The surface this binder covered had three parts: a helix bearing charged side chains and a tyrosine, a pair of strands offering tryptophan, valine and arginine, and a loop with a hydrophobic leucine and proline. It belonged to a PadR family transcriptional regulator from a Gemmatimonadota bacterium.

Target sequence: MADAYHIGEFEQLVLLASLRLEETAYGIEIRRVLQEEGQRSVSRGALYKTLDRLCDKHMLEWEVSDSTPERGGLPRRRFRVTPDGVTALRRSKQTLARLWDGLEEVLG

Starting minibinder, 90 residues: MKKKYYYYEEDYEEDDEEEEREELKDELFEIADILRAYLRKKGGNEALIKKIKEVKKSLMNGDYYSDEDYRDLRITLRIFKSELRKYIAQ

Co-folded model of the target and the binder:
Amino acid sequence: MADAYHIGEFEQLVLLASLRLEETAYGIEIRRVLQEEGQRSVSRGALYKTLDRLCDKHMLEWEVSDSTPERGGLPRRRFRVTPDGVTALRRSKQTLARLWDGLEEVLG
Amino acid sequence: MKKKYYYYEEDYEEDDEEEEREELKDELFEIADILRAYLRKKGGNEALIKKIKEVKKSLMNGDYYSDEDYRDLRITLRIFKSELRKYIAQ
């Protein structure tokens, strides 16, 4: 069903941050990008919940990264946006574009 | 001449403790998920999987944690790390 691709605003931001980070999309980096480039405070609990929800929706996935001695020998989760996640983002962008159409004089 | 009395409050021990507690929760969540992934590959150990689920749910809900709760979280993190290290042999 088409509504299976619905995502909220914060979910969109998390997916976008993950895409921007590519091979470095660790949770701490996702939060950093959201706070620095999104210019907003990001609750850790909200991020955990959103990451988990996006994984449950199959829009995001993660793998265990290799450990390195420099990192204390423990691995990290590295996130990746799935094709369904890309589709969800694309649909959200298209909806916004349709509604923005003709409003450039007010919104720029 | 006016004395400079600005104490370093932003860098004081209170900020360090709050940051440590936030880092603890971040690390606990991440280690719990990684450990669960290894446990699912091996099968079994349902008690540990249940504990992981409980901890993750609490962290996601943003539950209030007392000083005693933080002590318990530190113990839990130590246990999860110990279990995880059994799977990361190199």

All structures and binding outcomes here were computed, with nothing measured experimentally. The binder's first helix made most of the contacts, supported by its second and third. Each mutant was built on the running best, initially the starting design, and compared with it. Mutations always refer to the binder.

## Mutant 1: E22R

E22, on the binder's first helix, formed a salt bridge with target R44. Swapping it for arginine was predicted to diminish binding. The mutant could not be placed reliably, but the likely problem was that an attractive charge pair had become a repulsive one.

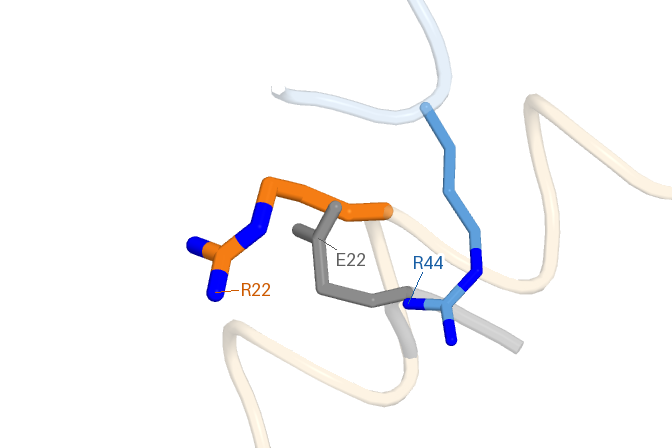
E22R beside target R44, with the old side chain in gray, the new one in orange and the target residue in blue. Each close-up shows one of several predicted models, with close polar atoms joined by dashes; a bond that most other predictions lack is treated as absent in the text.

## Mutant 2: E22W, D26N, I34F

Binder E22 and D26 both paired with target R44, and D26 also hydrogen-bonded to target Y48. I34 lay against target P75, R76 and R77. The predicted effect was strongly negative, and the binding geometry was uncertain. Removing two acids near an arginine could have hurt, as could adding two bulky rings, but their effects could not be separated.

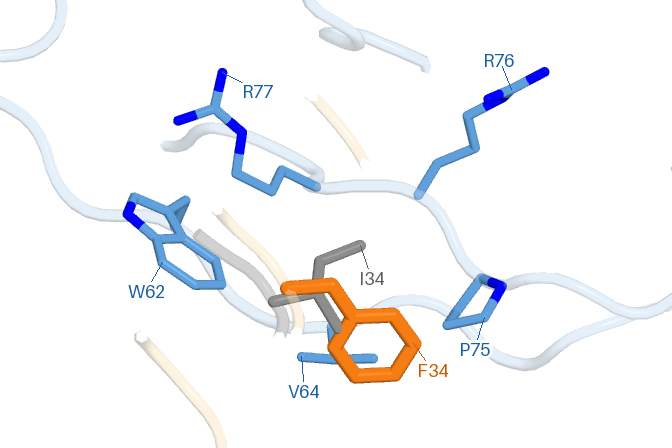
I34F laid onto the earlier pose, with target W62, V64 and P75 to R77.

## Mutant 3: E30Y, I88L

Binder E30 touched target R76 and R77 and hydrogen-bonded to the R77 backbone, while I88, on the third helix, rested on target P75. This pair came out far behind in the prediction. No dependable pose emerged, leaving both a lost hydrogen bond and a poorer fit around the proline as possible causes.

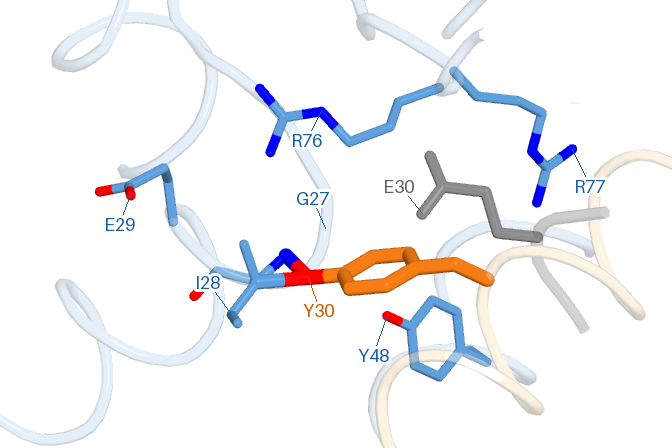
E30Y among target residues including Y48, R76 and R77.

## Mutant 4: E30Y

Here the glutamate bonded to the backbone of target R77 was replaced alone. The mutation was expected to reduce affinity, though less severely than the pair, suggesting that I88L had added to the damage. The pose was again unresolved, but tyrosine probably could not reproduce the carboxylate's hydrogen-bond geometry.

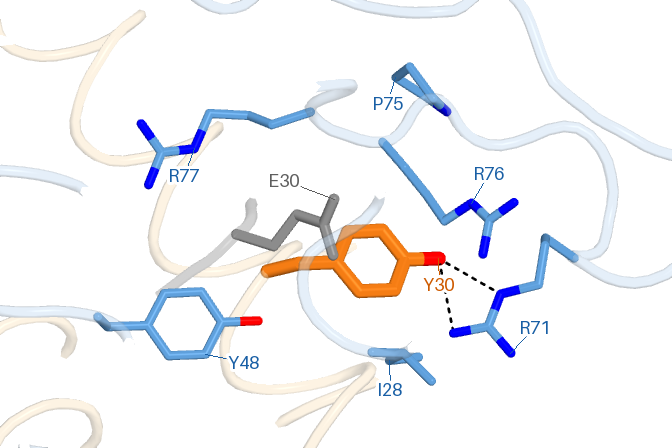
E30Y with target I28, Y48, R71 and P75 to R77.

## Mutant 5: E22I, R85L

Two charged binder residues became hydrophobic: E22, the partner of target R44, and R85, which leaned on target L74 from the third helix. The combination was predicted to be damaging. Without a trustworthy pose, losing the acid at 22 was a plausible explanation, consistent with E22R, although R85L may have contributed.

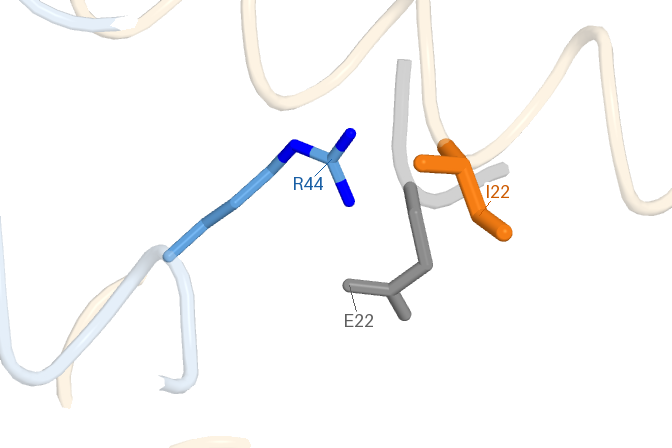
E22I next to target R44.

## Mutant 6: D33S

Binder D33 had mixed surroundings on the first helix, forming a salt bridge with target R77 while sitting close to the negative charge of target D52. Serine was predicted to boost binding greatly, and this mutant became the running best.

S33 still touched R77, although the salt bridge was gone, as was the contact between binder E30 and target R76. Relief of repulsion from D52 probably outweighed those losses. A salt bridge can look attractive in isolation while its charge is a poor match for the wider neighborhood.

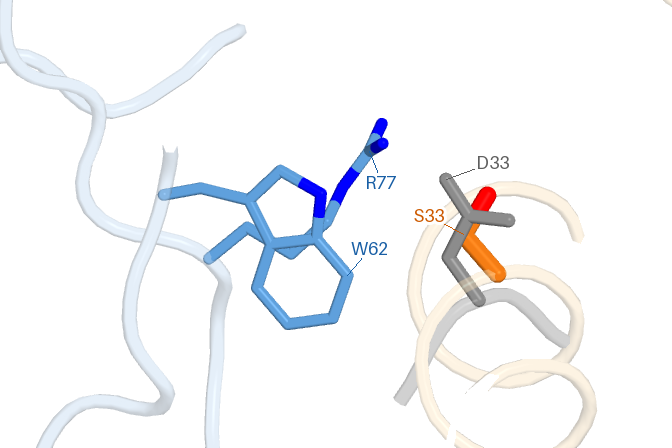
D33S with target W62 and R77.

## Mutant 7: E22D, M60Q

In the running best, E22 still paired with target R44, and M60, on the second helix, contacted target K49. The double mutant came out ahead in the prediction, so both mutations were carried forward.

The shorter D22 preserved the salt bridge. Q60 touched target Y48 and K49 and hydrogen-bonded to target D52, which suits an amide better than a methionine. Binder D26 also gained a backbone hydrogen bond with target Y48, and S33 a hydrogen bond to target R77. Better polar pairing was a likely reason, though neither mutation was tested alone.

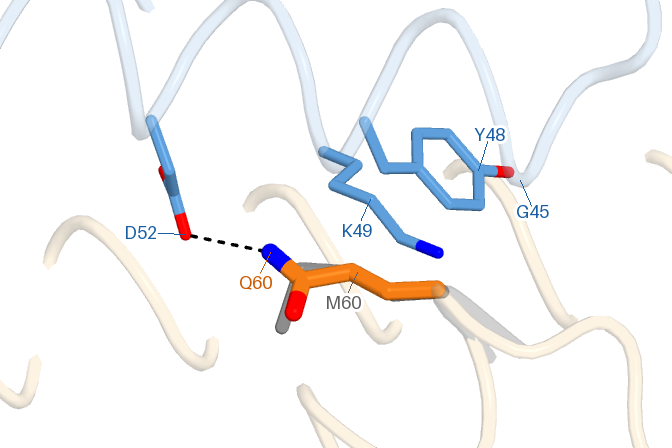
M60Q with target G45, Y48, K49 and D52.

## Mutant 8: D22F

The newly installed aspartate, salt-bridged to target R44, was changed to phenylalanine. Affinity was expected to fall sharply. The ring still lay against R44, but the salt bridge disappeared, along with the backbone hydrogen bond between binder D26 and target Y48. Packing alone apparently could not substitute for an acid here.

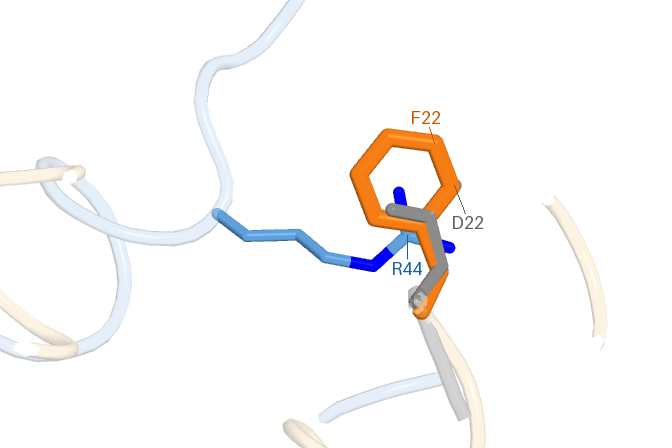
D22F beside target R44.

## Mutant 9: D26L, F29Y, E30Y

These mutations covered the middle of the first helix, where D26 engaged target R44 and Y48, F29 touched Y48, and E30 held target R77 through a salt bridge and a backbone hydrogen bond. Together they were predicted to be highly damaging. No reliable pose showed why, though removing two acids facing arginines was a reasonable suspect.

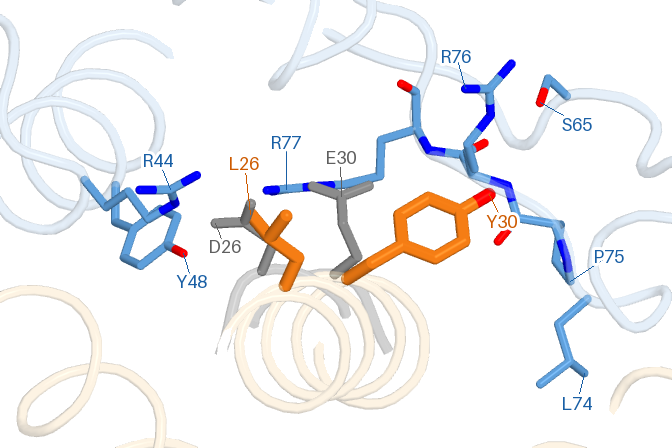
D26L and E30Y laid onto the earlier pose, near target residues including R44, Y48 and R77.

## Mutant 10: K25I, D26A, A37L

Binder K25 only grazed target Y48, D26 made polar bonds to target R44 and Y48, and A37 touched target W62. The predicted effect was positive, and all three mutations entered the running best.

I25 settled against target G45, A26 packed against R44 and Y48, and L37 kept the contact with W62. Binder D22 traded its salt bridge for hydrogen bonds to target S43 and the R44 backbone, while binder L59 and Q60 lost touch with Y48. Nonpolar packing and the repositioned D22 may have compensated for the lost bonds. Glycine leaves room for a larger neighbor, and tryptophan offers leucine a broad surface, but no single mutation could be credited.

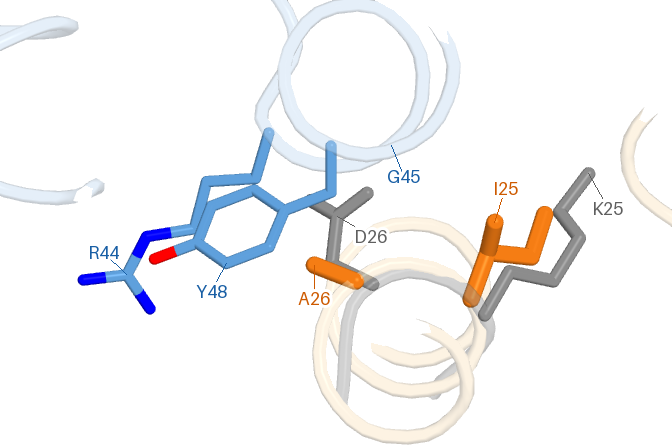
D26A and K25I with target R44, G45 and Y48, the old binder laid onto the new pose.

## Mutant 11: F29D

By now, binder F29 lay across target Y48, K49 and D52. Aspartate in its place was predicted to diminish binding severely. The mutant's placement was uncertain, but it probably paid twice, by giving up aromatic packing and by bringing a negative charge toward D52.

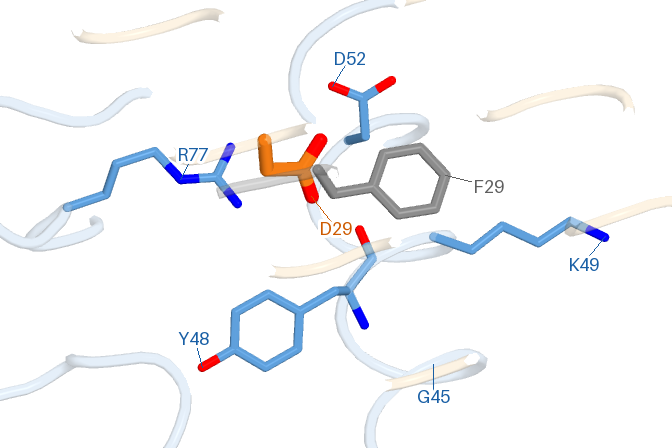
F29D laid onto the earlier pose, with target G45, Y48, K49, D52 and R77.

## Mutant 12: D11E, E23D, L37F

Binder D11 had no consistent target contact, E23 formed a salt bridge with target R44, and L37 rested on target W62. Predicted binding hardly changed, and the mutations were not kept. D23 retained the salt bridge with less packing, while F37 reached target V64 as well as W62. Preserving each side chain's general character may have been enough.

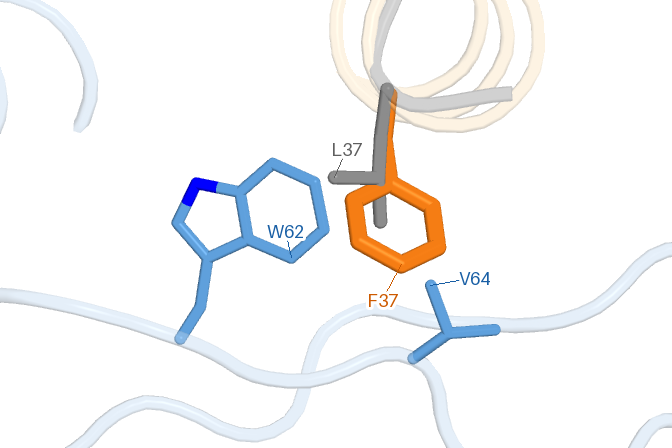
L37F with target W62 and V64.

## Mutant 13: S33Y, I34V, L37W

All three binder residues touched target W62. S33 also hydrogen-bonded to target R77, and I34 spanned target P75 to R77. The mutant fell far behind in the prediction.

Y33 contacted target D52 and R77 without that hydrogen bond, V34 reached only R76, and W37 covered target W62 and V64. Binder I25, F29 and Q60 each lost a contact with the target helix. The larger rings may have pried the surfaces apart while valine left a gap, though the individual effects were unknown.

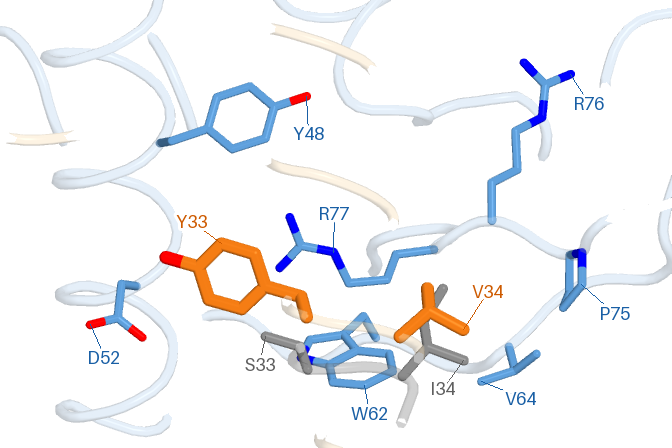
I34V and S33Y among target residues including D52, W62 and P75 to R77.

## Mutant 14: M1S, Y6K, E27D

M1 and Y6 lay in the binder's opening loop and E27 on its first helix, none in steady contact with the target. The changes were predicted to be tolerated without benefit, leaving the running best in place. D27 gained a salt bridge to target R44, perhaps of little value because binder E23 already offered that arginine a partner.

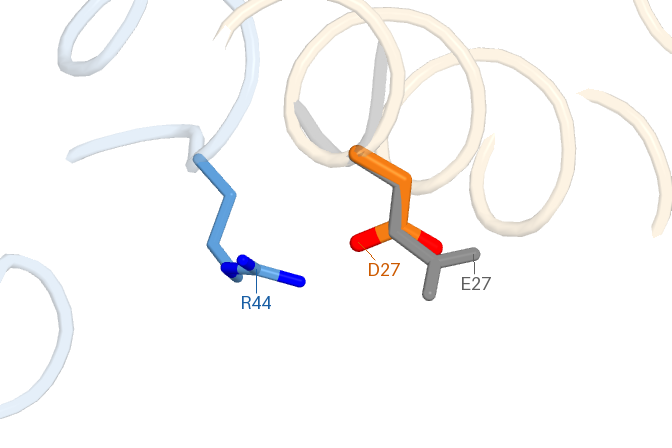
E27D beside target R44.

## Mutant 15: Y5D

Y5, also in the binder's opening loop, made no lasting contact with the target. The predicted effect was neutral, and the mutation was dropped. Aspartate found no partner either, presumably explaining why such a different side chain mattered so little.

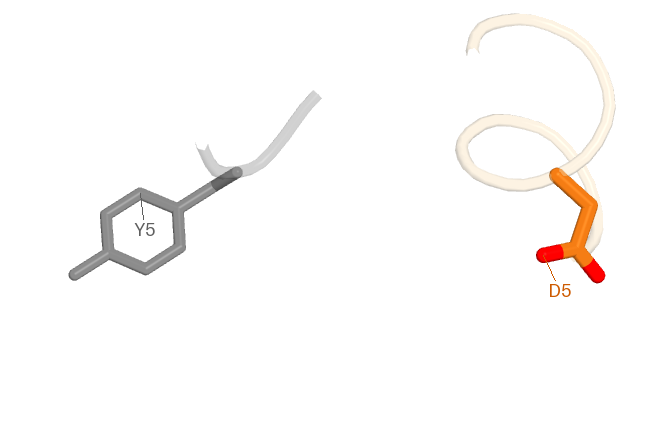
Y5D, with the old binder laid onto the new pose and no target residue close enough to draw.

## Mutant 16: M1S, Y5D

This mutant combined two loop mutations at positions lacking stable target contacts. It came out level in the prediction and was not adopted. Neither new residue engaged the target consistently, further suggesting that this loop contributed little to the interface.

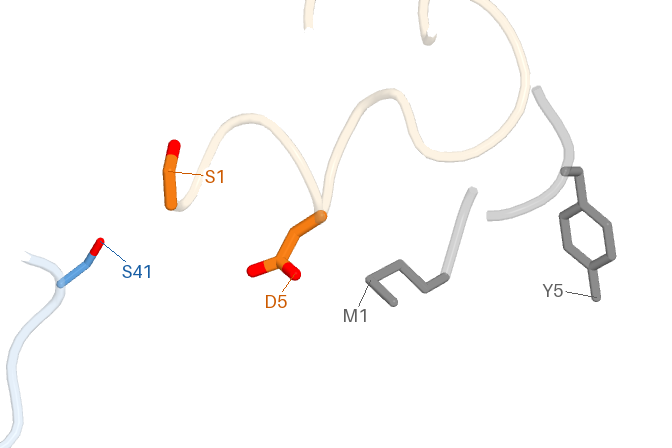
M1S and Y5D with target S41, the old binder laid onto the new pose.

## Mutant 17: L84M

From the binder's third helix, L84 covered target L74 and P75. Methionine was expected to leave affinity about the same, so leucine stayed. M84 touched the same pair, and this hydrophobic patch seemed to accept either similarly sized side chain.

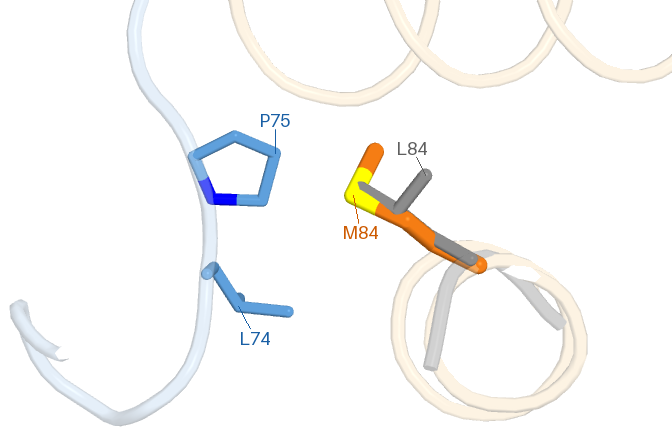
L84M against target L74 and P75.

## Mutant 18: A26D, E30A, R85V

Binder A26 sat against target R44 and Y48, E30 touched Y48 and bonded to target R77, and R85 contacted target L74. The predicted effect was strongly negative.

The binder shifted. D26 hydrogen-bonded to Y48 and the backbone of target I28, A30 only brushed target R76 and R77, and V85 had no steady partner. Binder D22 exchanged its hydrogen bonds to target S43 and R44 for salt bridges with target R31 and R44. Losing the E30 anchor may have allowed the slide, but the other mutations could also have driven it.

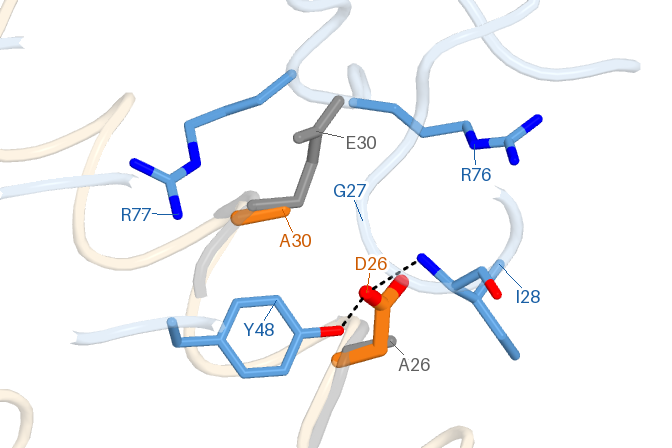
A26D and E30A with target G27, I28, Y48, R76 and R77, the old binder laid onto the new pose.

## Mutant 19: L37F

Binder L37, resting on target W62, was now changed alone. Predicted binding was essentially unchanged, and leucine was retained. As in mutant 12, phenylalanine added a contact with target V64, so leucine probably already supplied most of the useful packing there.

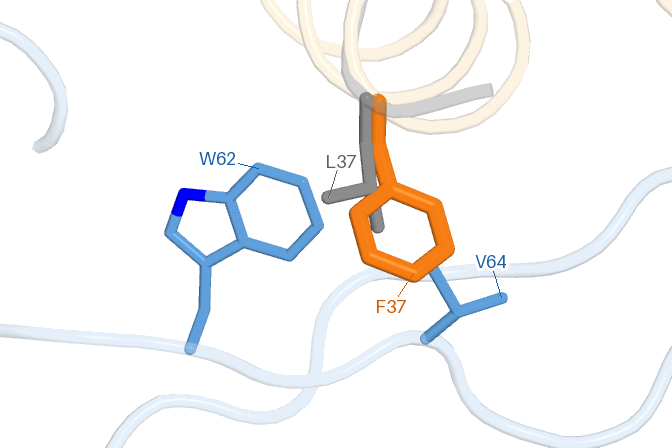
L37F beside target W62 and V64.

## The overall best and what the predictions favored

Mutant 10 was the overall best, carrying E22D, K25I, D26A, D33S, A37L and M60Q. Its interface was modelled with confidence, and its predicted binding was far better than that of the starting design.

Final sequence: MKKKYYYYEEDYEEDDEEEERDELIAELFEIASILRLYLRKKGGNEALIKKIKEVKKSLQNGDYYSDEDYRDLRITLRIFKSELRKYIAQ

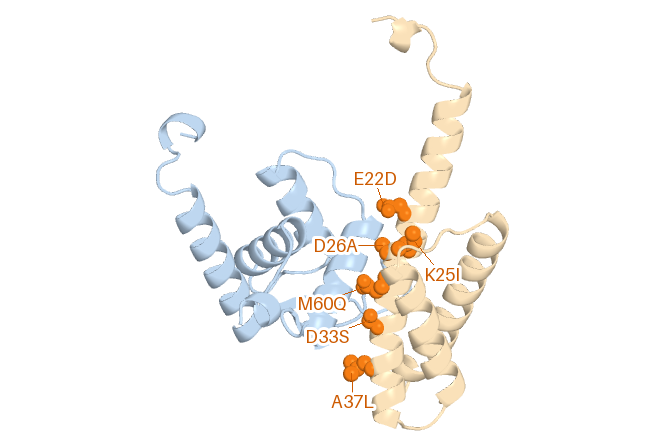
The final complex, with the target in pale blue, the binder in pale orange and side chains that differ from the start as orange spheres.

Along the target helix, the predictions favored an acid at binder position 22, where aspartate hydrogen-bonded to target S43 and the backbone of R44 and G45, with another acid at 23 pairing with R44. Nonpolar I25 and small A26 were favored as part of a group, next to aromatic F29 over target Y48, K49 and D52. From the second helix, K56 paired with target D52 and Q60 bonded to the target K49 backbone.

Across the strands and loop, they favored glutamate at 30 to hold target R77, a small neutral residue at 33, isoleucine at 34, and leucine or phenylalanine at 37 against target W62. Target L74 and P75 were covered by leucine or methionine at 84, together with binder I31, K81, R85 and I88.

The clearest things to avoid, by these predictions, were losing the acid at 22, putting tyrosine at 30, and placing an acid at 29 or 33 near target D52. Bulky residues at 33 and replacements at 34, 85 or 88 also looked risky, though they were tried only alongside other mutations.